Biochemist: The target is a Burkholderiales protein of the polyketide cyclase / dehydrase and lipid transport family.

Target sequence: MAYFSHSILLNVGADKAWDALRDVGNLHTRLVRGFVVECEFDGSARLLTFANGVRTTERIVAISESNRRVSWSAISERIAHHNASAQVVPEGPGSCRFIWSVDVLPDSIAPSIEAMVQAGLQSIKLTLEQEGAV

Starting nanobody, numbered sequentially along the chain: QVQLQESGGGLVQAGGSLRLSCAASGRTISDFDMAWFRQTPGKEREFVAAIFAATNLILYADSVKGRLTISRGNAKNTVSLQMNVLKPDDTAVYYCAAFDVSDYFGPPYWGQGTQVTVSS

The predicted pose of the binder on its target:
Amino acid sequence: MAYFSHSILLNVGADKAWDALRDVGNLHTRLVRGFVVECEFDGSARLLTFANGVRTTERIVAISESNRRVSWSAISERIAHHNASAQVVPEGPGSCRFIWSVDVLPDSIAPSIEAMVQAGLQSIKLTLEQEGAV
Amino acid sequence: QVQLQESGGGLVQAGGSLRLSCAASGRTISDFDMAWFRQTPGKEREFVAAIFAATNLILYADSVKGRLTISRGNAKNTVSLQMNVLKPDDTAVYYCAAFDVSDYFGPPYWGQGTQVTVSS
Repeated sequence: MAYFSHSILLNVGADKAWDALRDVGNLHTRLVRGFVVECEFDGSARLLTFANGVRTTERIVAISESNRRVSWSAISERIAHHNASAQVVPEGPGSCRFIWSVDVLPDSIAPSIEAMVQAGLQSIKLTLEQEGAV
Repeated sequence: QVQLQESGGGLVQAGGSLRLSCAASGRTISDFDMAWFRQTPGKEREFVAAIFAATNLILYADSVKGRLTISRGNAKNTVSLQMNVLKPDDTAVYYCAAFDVSDYFGPPYWGQGTQVTVSS
């Protein structure tokens, strides 16, 4: 049974971070630019292509406006169970904390997923803190 | 499988530089996303930098951006971490990691670690 949670401070307002996170079909341009290079979203699941060419399907489980939280499940032969959530928590004007939590089975895949989460949080910070549109 | 061995750690004064190297054997690093992590006693292992296999995308932790540089030497089958303007907060054991692109969710391969100590 593996659980981990990592977070990063974002120097952008919670509304900006949430607007990007909630747009689940456009994470490759709005949330994790360069880390994910393609996303094909059909309304319930997204097929992602990562920078290294790996493709993974993620089923969107929940989008909660009131909690600024999205949850999803990654599907792979290596994964017996995966549930992840991302949540935006305001930390004063113009800043927020982005929290990424994962429950996964088997325990043996947790180290790789945790490393990807830590790298992905840096991509989120780069993407959101690089001003592209007003 | 792939075996990783870090080298280049040591004691350095604040503001100094070190170059860490990670030598891979058994397989070519072109098959892997390569990364550096660091750990201080009593704390979780922390992401430092990564270089991705297919696109050579590079990501850095915010705390090291502009001071550390990751690079890949395919001819020598090595990944390097050039560390400049070192701070006492950079003191840690530095680990090289490899993530197999053909088995993306499989367990990562880790080196044994190399100690970096930055004195004030």

All structures and binding effects here are computed predictions, not experimental measurements.

What does Phe99His + Tyr104Phe do in the binder's CDR3?

Structural biologist: It is predicted to weaken binding greatly. Originally, Phe99 rests against target Ser112 and Ala115, while Tyr104 hydrogen-bonds to target Asn52 and touches Val54 and Met116. The variant cannot be placed reliably, so its contacts offer no explanation.

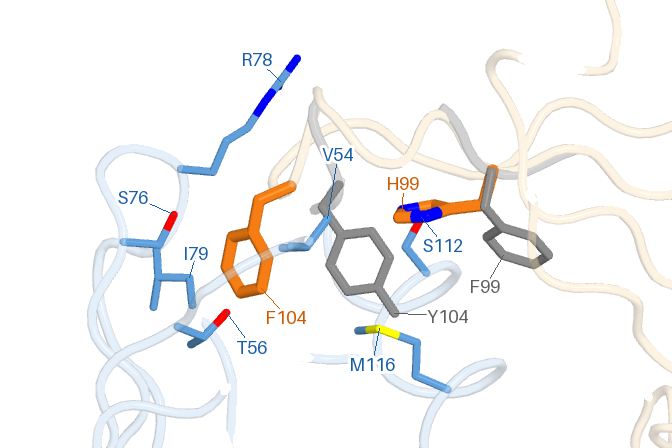
Phe99His + Tyr104Phe overlaid on the earlier pose, with old side chains gray, new ones orange, and target residues, including Val54, Ser112 and Met116, blue. Each close-up shows one of several predicted models, with close polar atoms joined by dashes; the text goes by what most predictions agree on, which may be fewer bonds.

Biochemist: What about Ala53Pro + Phe99Gln, again on the starting design?

Structural biologist: The pair is predicted to destabilize the complex severely. Gln99 hydrogen-bonds to target Ser112 but gives up the ring's contact with Ala115. Binder position 53 has no lasting contact either way, though proline could strain CDR2.

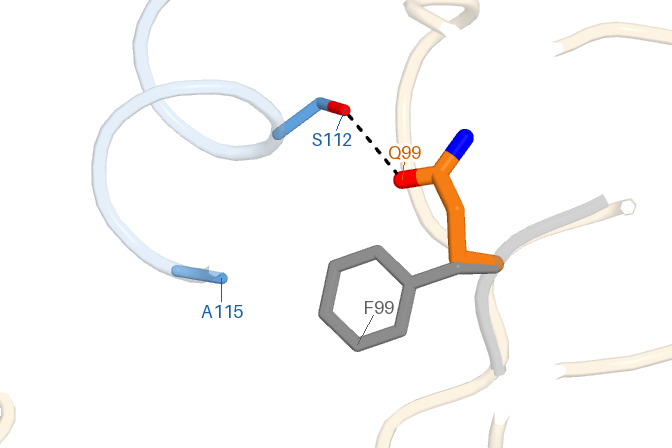
Phe99Gln beside target Ser112 and Ala115.

Biochemist: And Phe99Leu + Phe105Tyr?

Structural biologist: This step is predicted to strengthen binding and becomes the running best. Leu99 keeps only target Ser112. Tyr105 retains target Ser76, Arg78, Ile79 and Ile113, trading Thr56 and Met116 for Ile109, while binder Phe52 picks up Met116. A hydroxyl-bearing ring may suit that partly polar patch, but neither swap is isolated.

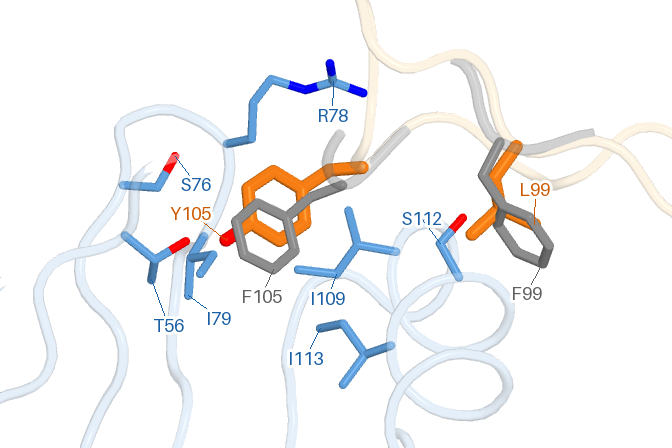
Phe99Leu + Phe105Tyr with target Ser76, Arg78, Ile79, Ile109, Ser112 and Ile113.

Biochemist: Building on that, how does Thr55Met + Leu59Trp fare in CDR2?

Structural biologist: It is predicted to weaken binding sharply. Met55 cannot make threonine's hydrogen bond to the backbone of target Ala51. Trp59 keeps target Ala119 but exchanges Phe35 and Ser123 for Gln122. Framework contacts shift too, suggesting that the added bulk displaces the binder.

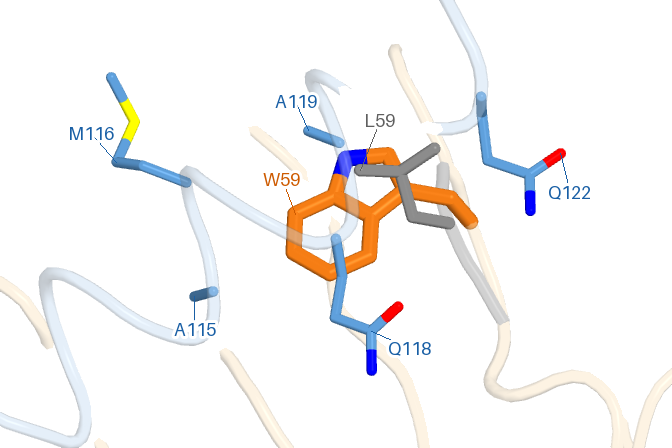
Leu59Trp near target Ala119 and Gln122, with the old binder overlaid on the new pose.

Biochemist: What comes of Asp33Leu + Leu99Phe?

Structural biologist: Together they are predicted to destabilize the complex greatly. Phe99 regains target Ala115, but Leu33 in CDR1 touches target Met116 instead of hydrogen-bonding to Asn52. Binder Thr55 also loses its hydrogen bond. Since the starting design accommodates Phe99, losing the aspartate seems the likelier cause.

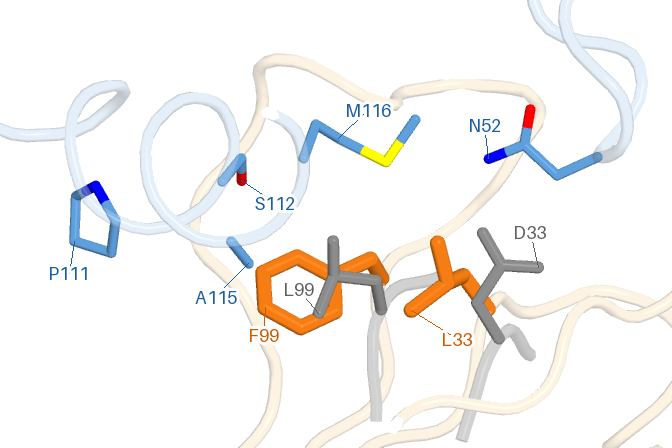
Asp33Leu + Leu99Phe with target Asn52, Ser112, Ala115 and Met116.

Biochemist: How about Val101Thr + Gly106Ser?

Structural biologist: That is predicted to weaken binding. Either residue at binder position 101 only grazes target Asn52 and Val54. Gly106, however, makes a backbone hydrogen bond to target Ser112 that Ser106 loses, perhaps because the loop needs glycine's flexibility to get close.

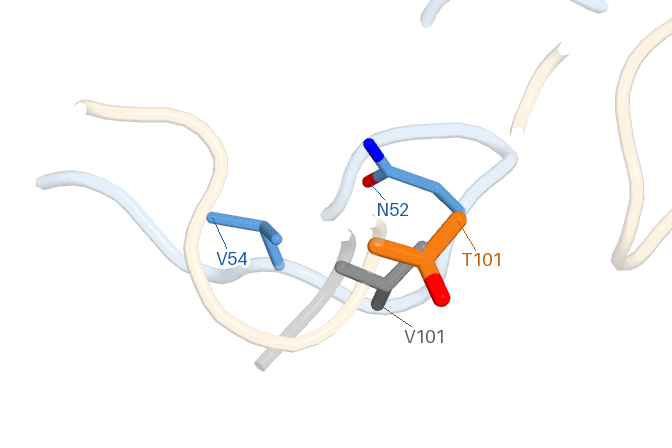
Val101Thr near target Asn52 and Val54.

Biochemist: What happens with Thr55Met + Tyr105Met?

Structural biologist: The two methionines are predicted to weaken binding substantially. Met55 moves to target Phe35, giving up the hydrogen bond to Ala51. Met105 gains target Thr56 but loses Ser76 and Ile109, so a flexible chain may fill this patch less well than a ring.

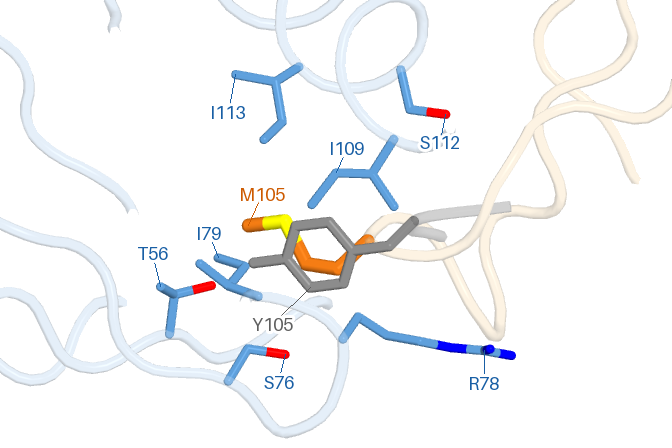
Tyr105Met among target Thr56, Ser76, Arg78, Ile79, Ile109 and Ile113.

Biochemist: And Leu99Phe + Tyr104Phe?

Structural biologist: These swaps are predicted to stabilize the complex, and both join Tyr105 in the running best. Phe99 recovers target Ala115. Phe104 stays against target Val54 and Met116, though it loses hydrogen bonds to Asn52 and Ser112. Better nonpolar packing may outweigh those bonds. Each swap also appears in an earlier losing pair, which casts suspicion on its partner there, His99 or Leu33.

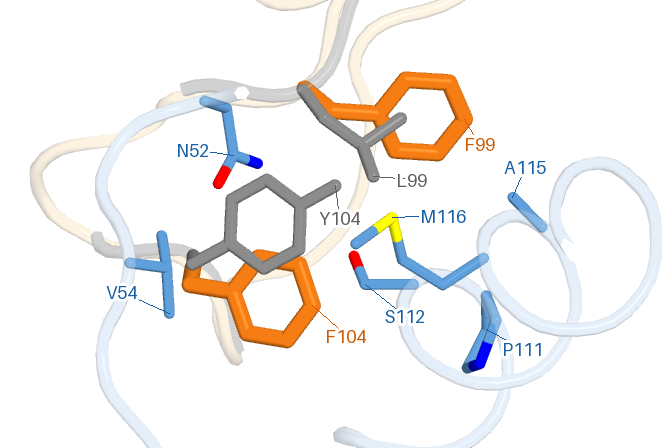
Leu99Phe + Tyr104Phe with target Asn52, Val54, Ser112, Ala115 and Met116.

Biochemist: From there, what does Thr55Arg + Tyr105Asp do?

Structural biologist: It is predicted to destabilize the complex severely, and no dependable arrangement emerges. The binder gives up Thr55's hydrogen-bonding hydroxyl and Tyr105's ring. Although target Arg78 is nearby, aspartate is plausibly a poor match for the isoleucines around it.

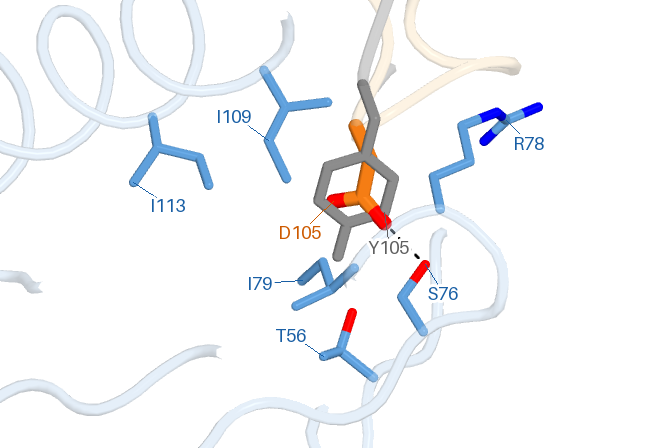
Tyr105Asp with target Arg78, Ile79, Ile109 and Ile113.

Biochemist: What about Phe104Trp + Pro107Ala?

Structural biologist: This step is predicted to weaken binding. Trp104 keeps target Val54 and Met116 and adds Phe50 and Asn52, while binder position 107 just brushes target Ser112 before and after. The contacts do not explain the loss, though removing proline might loosen CDR3.

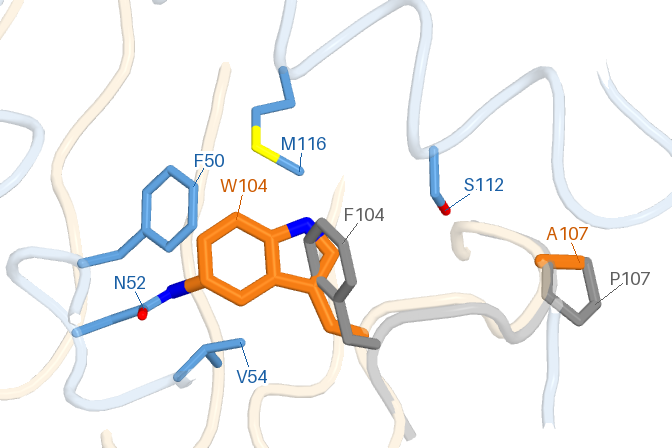
Phe104Trp + Pro107Ala with target Phe50, Asn52, Val54, Ser112 and Met116.

Biochemist: How does Phe52Met + Tyr105Gln compare?

Structural biologist: It is predicted to destabilize the complex. Met52 keeps target Phe35 but trades Met116 for Ala51 and Asn52. Gln105 hydrogen-bonds to target Ser76 and loses Ile79. The new bond apparently does not make up for two missing aromatic rings.

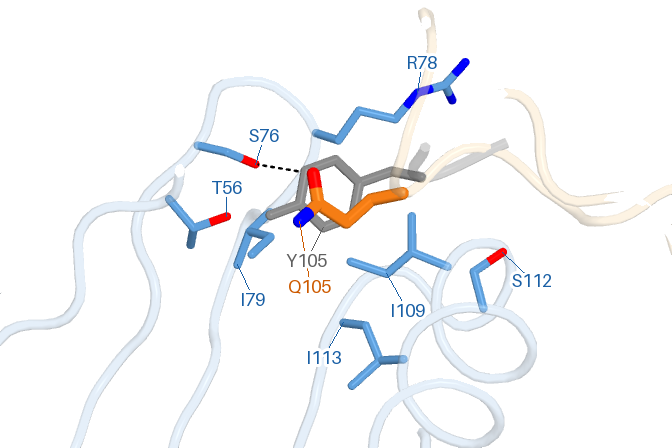
Tyr105Gln beside target Ser76, Arg78, Ile79, Ile109 and Ile113.

Biochemist: And Phe52Gly + Leu57Asn?

Structural biologist: Those are predicted to weaken binding greatly, leaving the binder's position uncertain. In the running best, binder Phe52 and Leu57 both lie against target Phe35, also reaching Met116 and Ala51 respectively. Glycine and asparagine probably remove that hydrophobic cover.

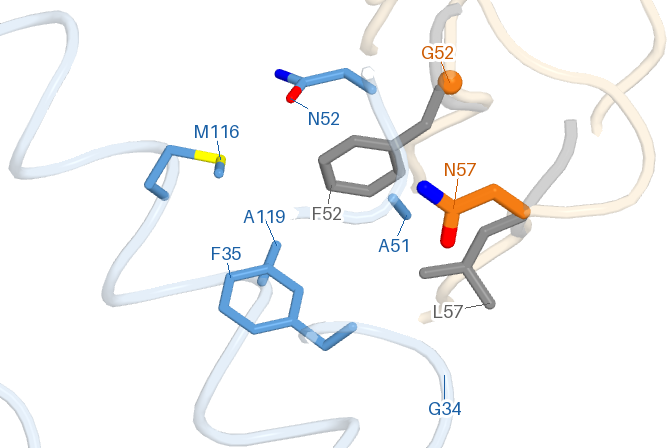
Phe52Gly + Leu57Asn overlaid on the earlier pose, near target Phe35, Ala51 and Met116.

Biochemist: What follows from Leu57Asp + Phe104Asn?

Structural biologist: The combination is predicted to destabilize the complex severely, with no trustworthy placement. Polar groups replace side chains that meet target Phe35 and Ala51, and Val54 and Met116. Burying them there would probably cost hydration with little in return.

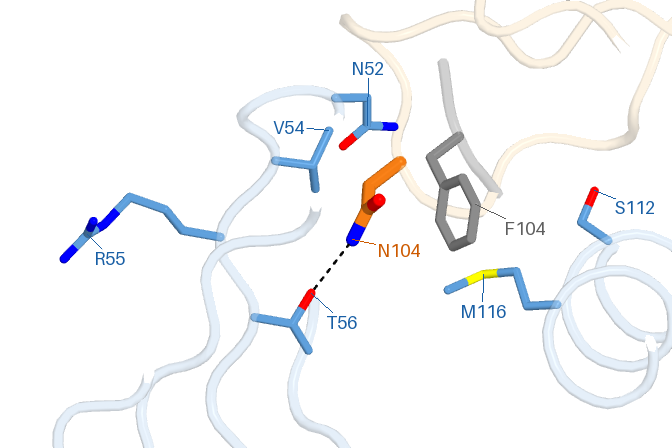
Phe104Asn with target Asn52, Val54 and Met116.

Biochemist: What does Thr55Gly + Asp103Gly do?

Structural biologist: It is predicted to weaken binding sharply. Gly55 loses hold of target Ala51, and Gly103 makes a backbone hydrogen bond to target Arg78 in place of aspartate's salt bridge. Both losses could matter, as could floppier loops.

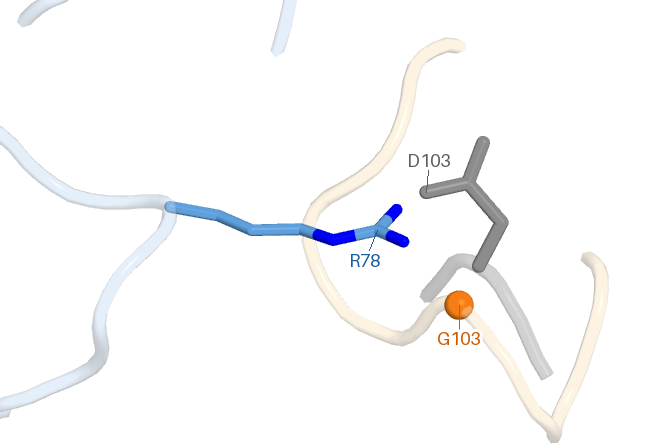
Asp103Gly beside target Arg78.

Biochemist: And Phe52Asn + Ala54Phe?

Structural biologist: This pair is predicted to destabilize the complex greatly, and the new contacts cannot be assigned reliably. Binder position 52 loses the ring that meets target Phe35 and Met116, while Phe54 may be too large where alanine fits against target Asn52.

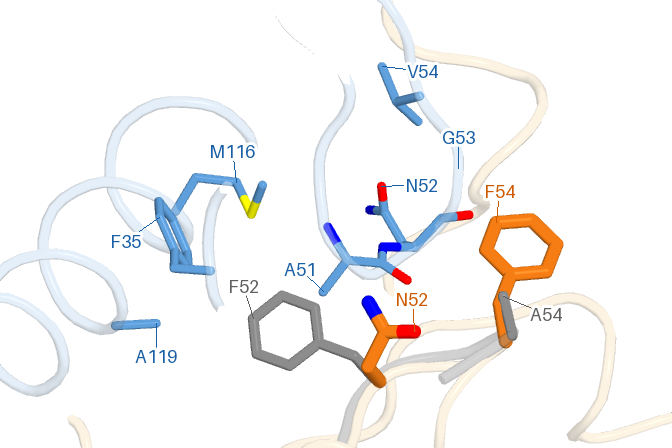
Phe52Asn + Ala54Phe overlaid on the earlier pose, near target Phe35, Asn52 and Met116.

Biochemist: Which design is best overall?

Structural biologist: The one from the eighth step. Position 99 is back to phenylalanine, so its net change is Tyr104Phe + Phe105Tyr, which is predicted to strengthen binding greatly over the start, with a confidently modelled interface.

Final sequence: QVQLQESGGGLVQAGGSLRLSCAASGRTISDFDMAWFRQTPGKEREFVAAIFAATNLILYADSVKGRLTISRGNAKNTVSLQMNVLKPDDTAVYYCAAFDVSDFYGPPYWGQGTQVTVSS

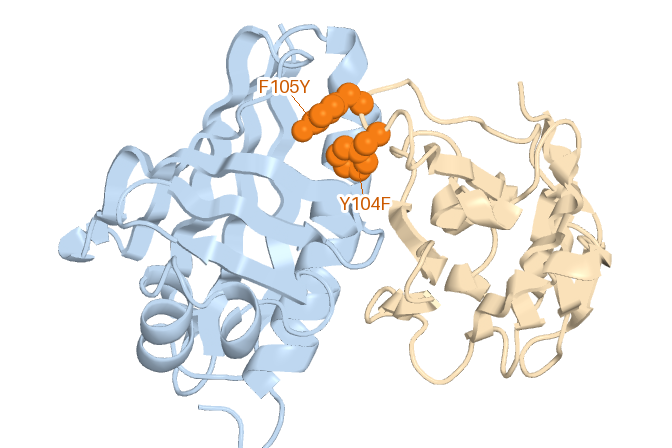
The final complex, with the target pale blue, the binder pale orange, and the Tyr104Phe + Phe105Tyr side chains as orange spheres.

Biochemist: So what does this target want from a binder?

Structural biologist: The predictions favor an aromatic CDR3: Phe99 against the target helix at Ser112 and Ala115, Phe104 on target Val54 and Met116, and Tyr105 in the mixed patch of target Ser76, Arg78, Ile79, Ile109 and Ile113. In CDR2, they favor hydrophobic Phe52, Leu57 and Leu59 around target Phe35. Framework Phe37 and Phe47 also meet the helix, but are never varied.

They also favor keeping the polar links from binder to target: Asp33 to Asn52, Thr55 to the Ala51 backbone, Asp103 to Arg78, and the Gly106 backbone to Ser112.

Because the swaps come in pairs, single-position preferences remain inferences. With that caution, the predictions argue against removing those links, adding bulky rings at binder positions 54 or 59, or replacing the hydrophobic and aromatic contacts with smaller polar or charged side chains.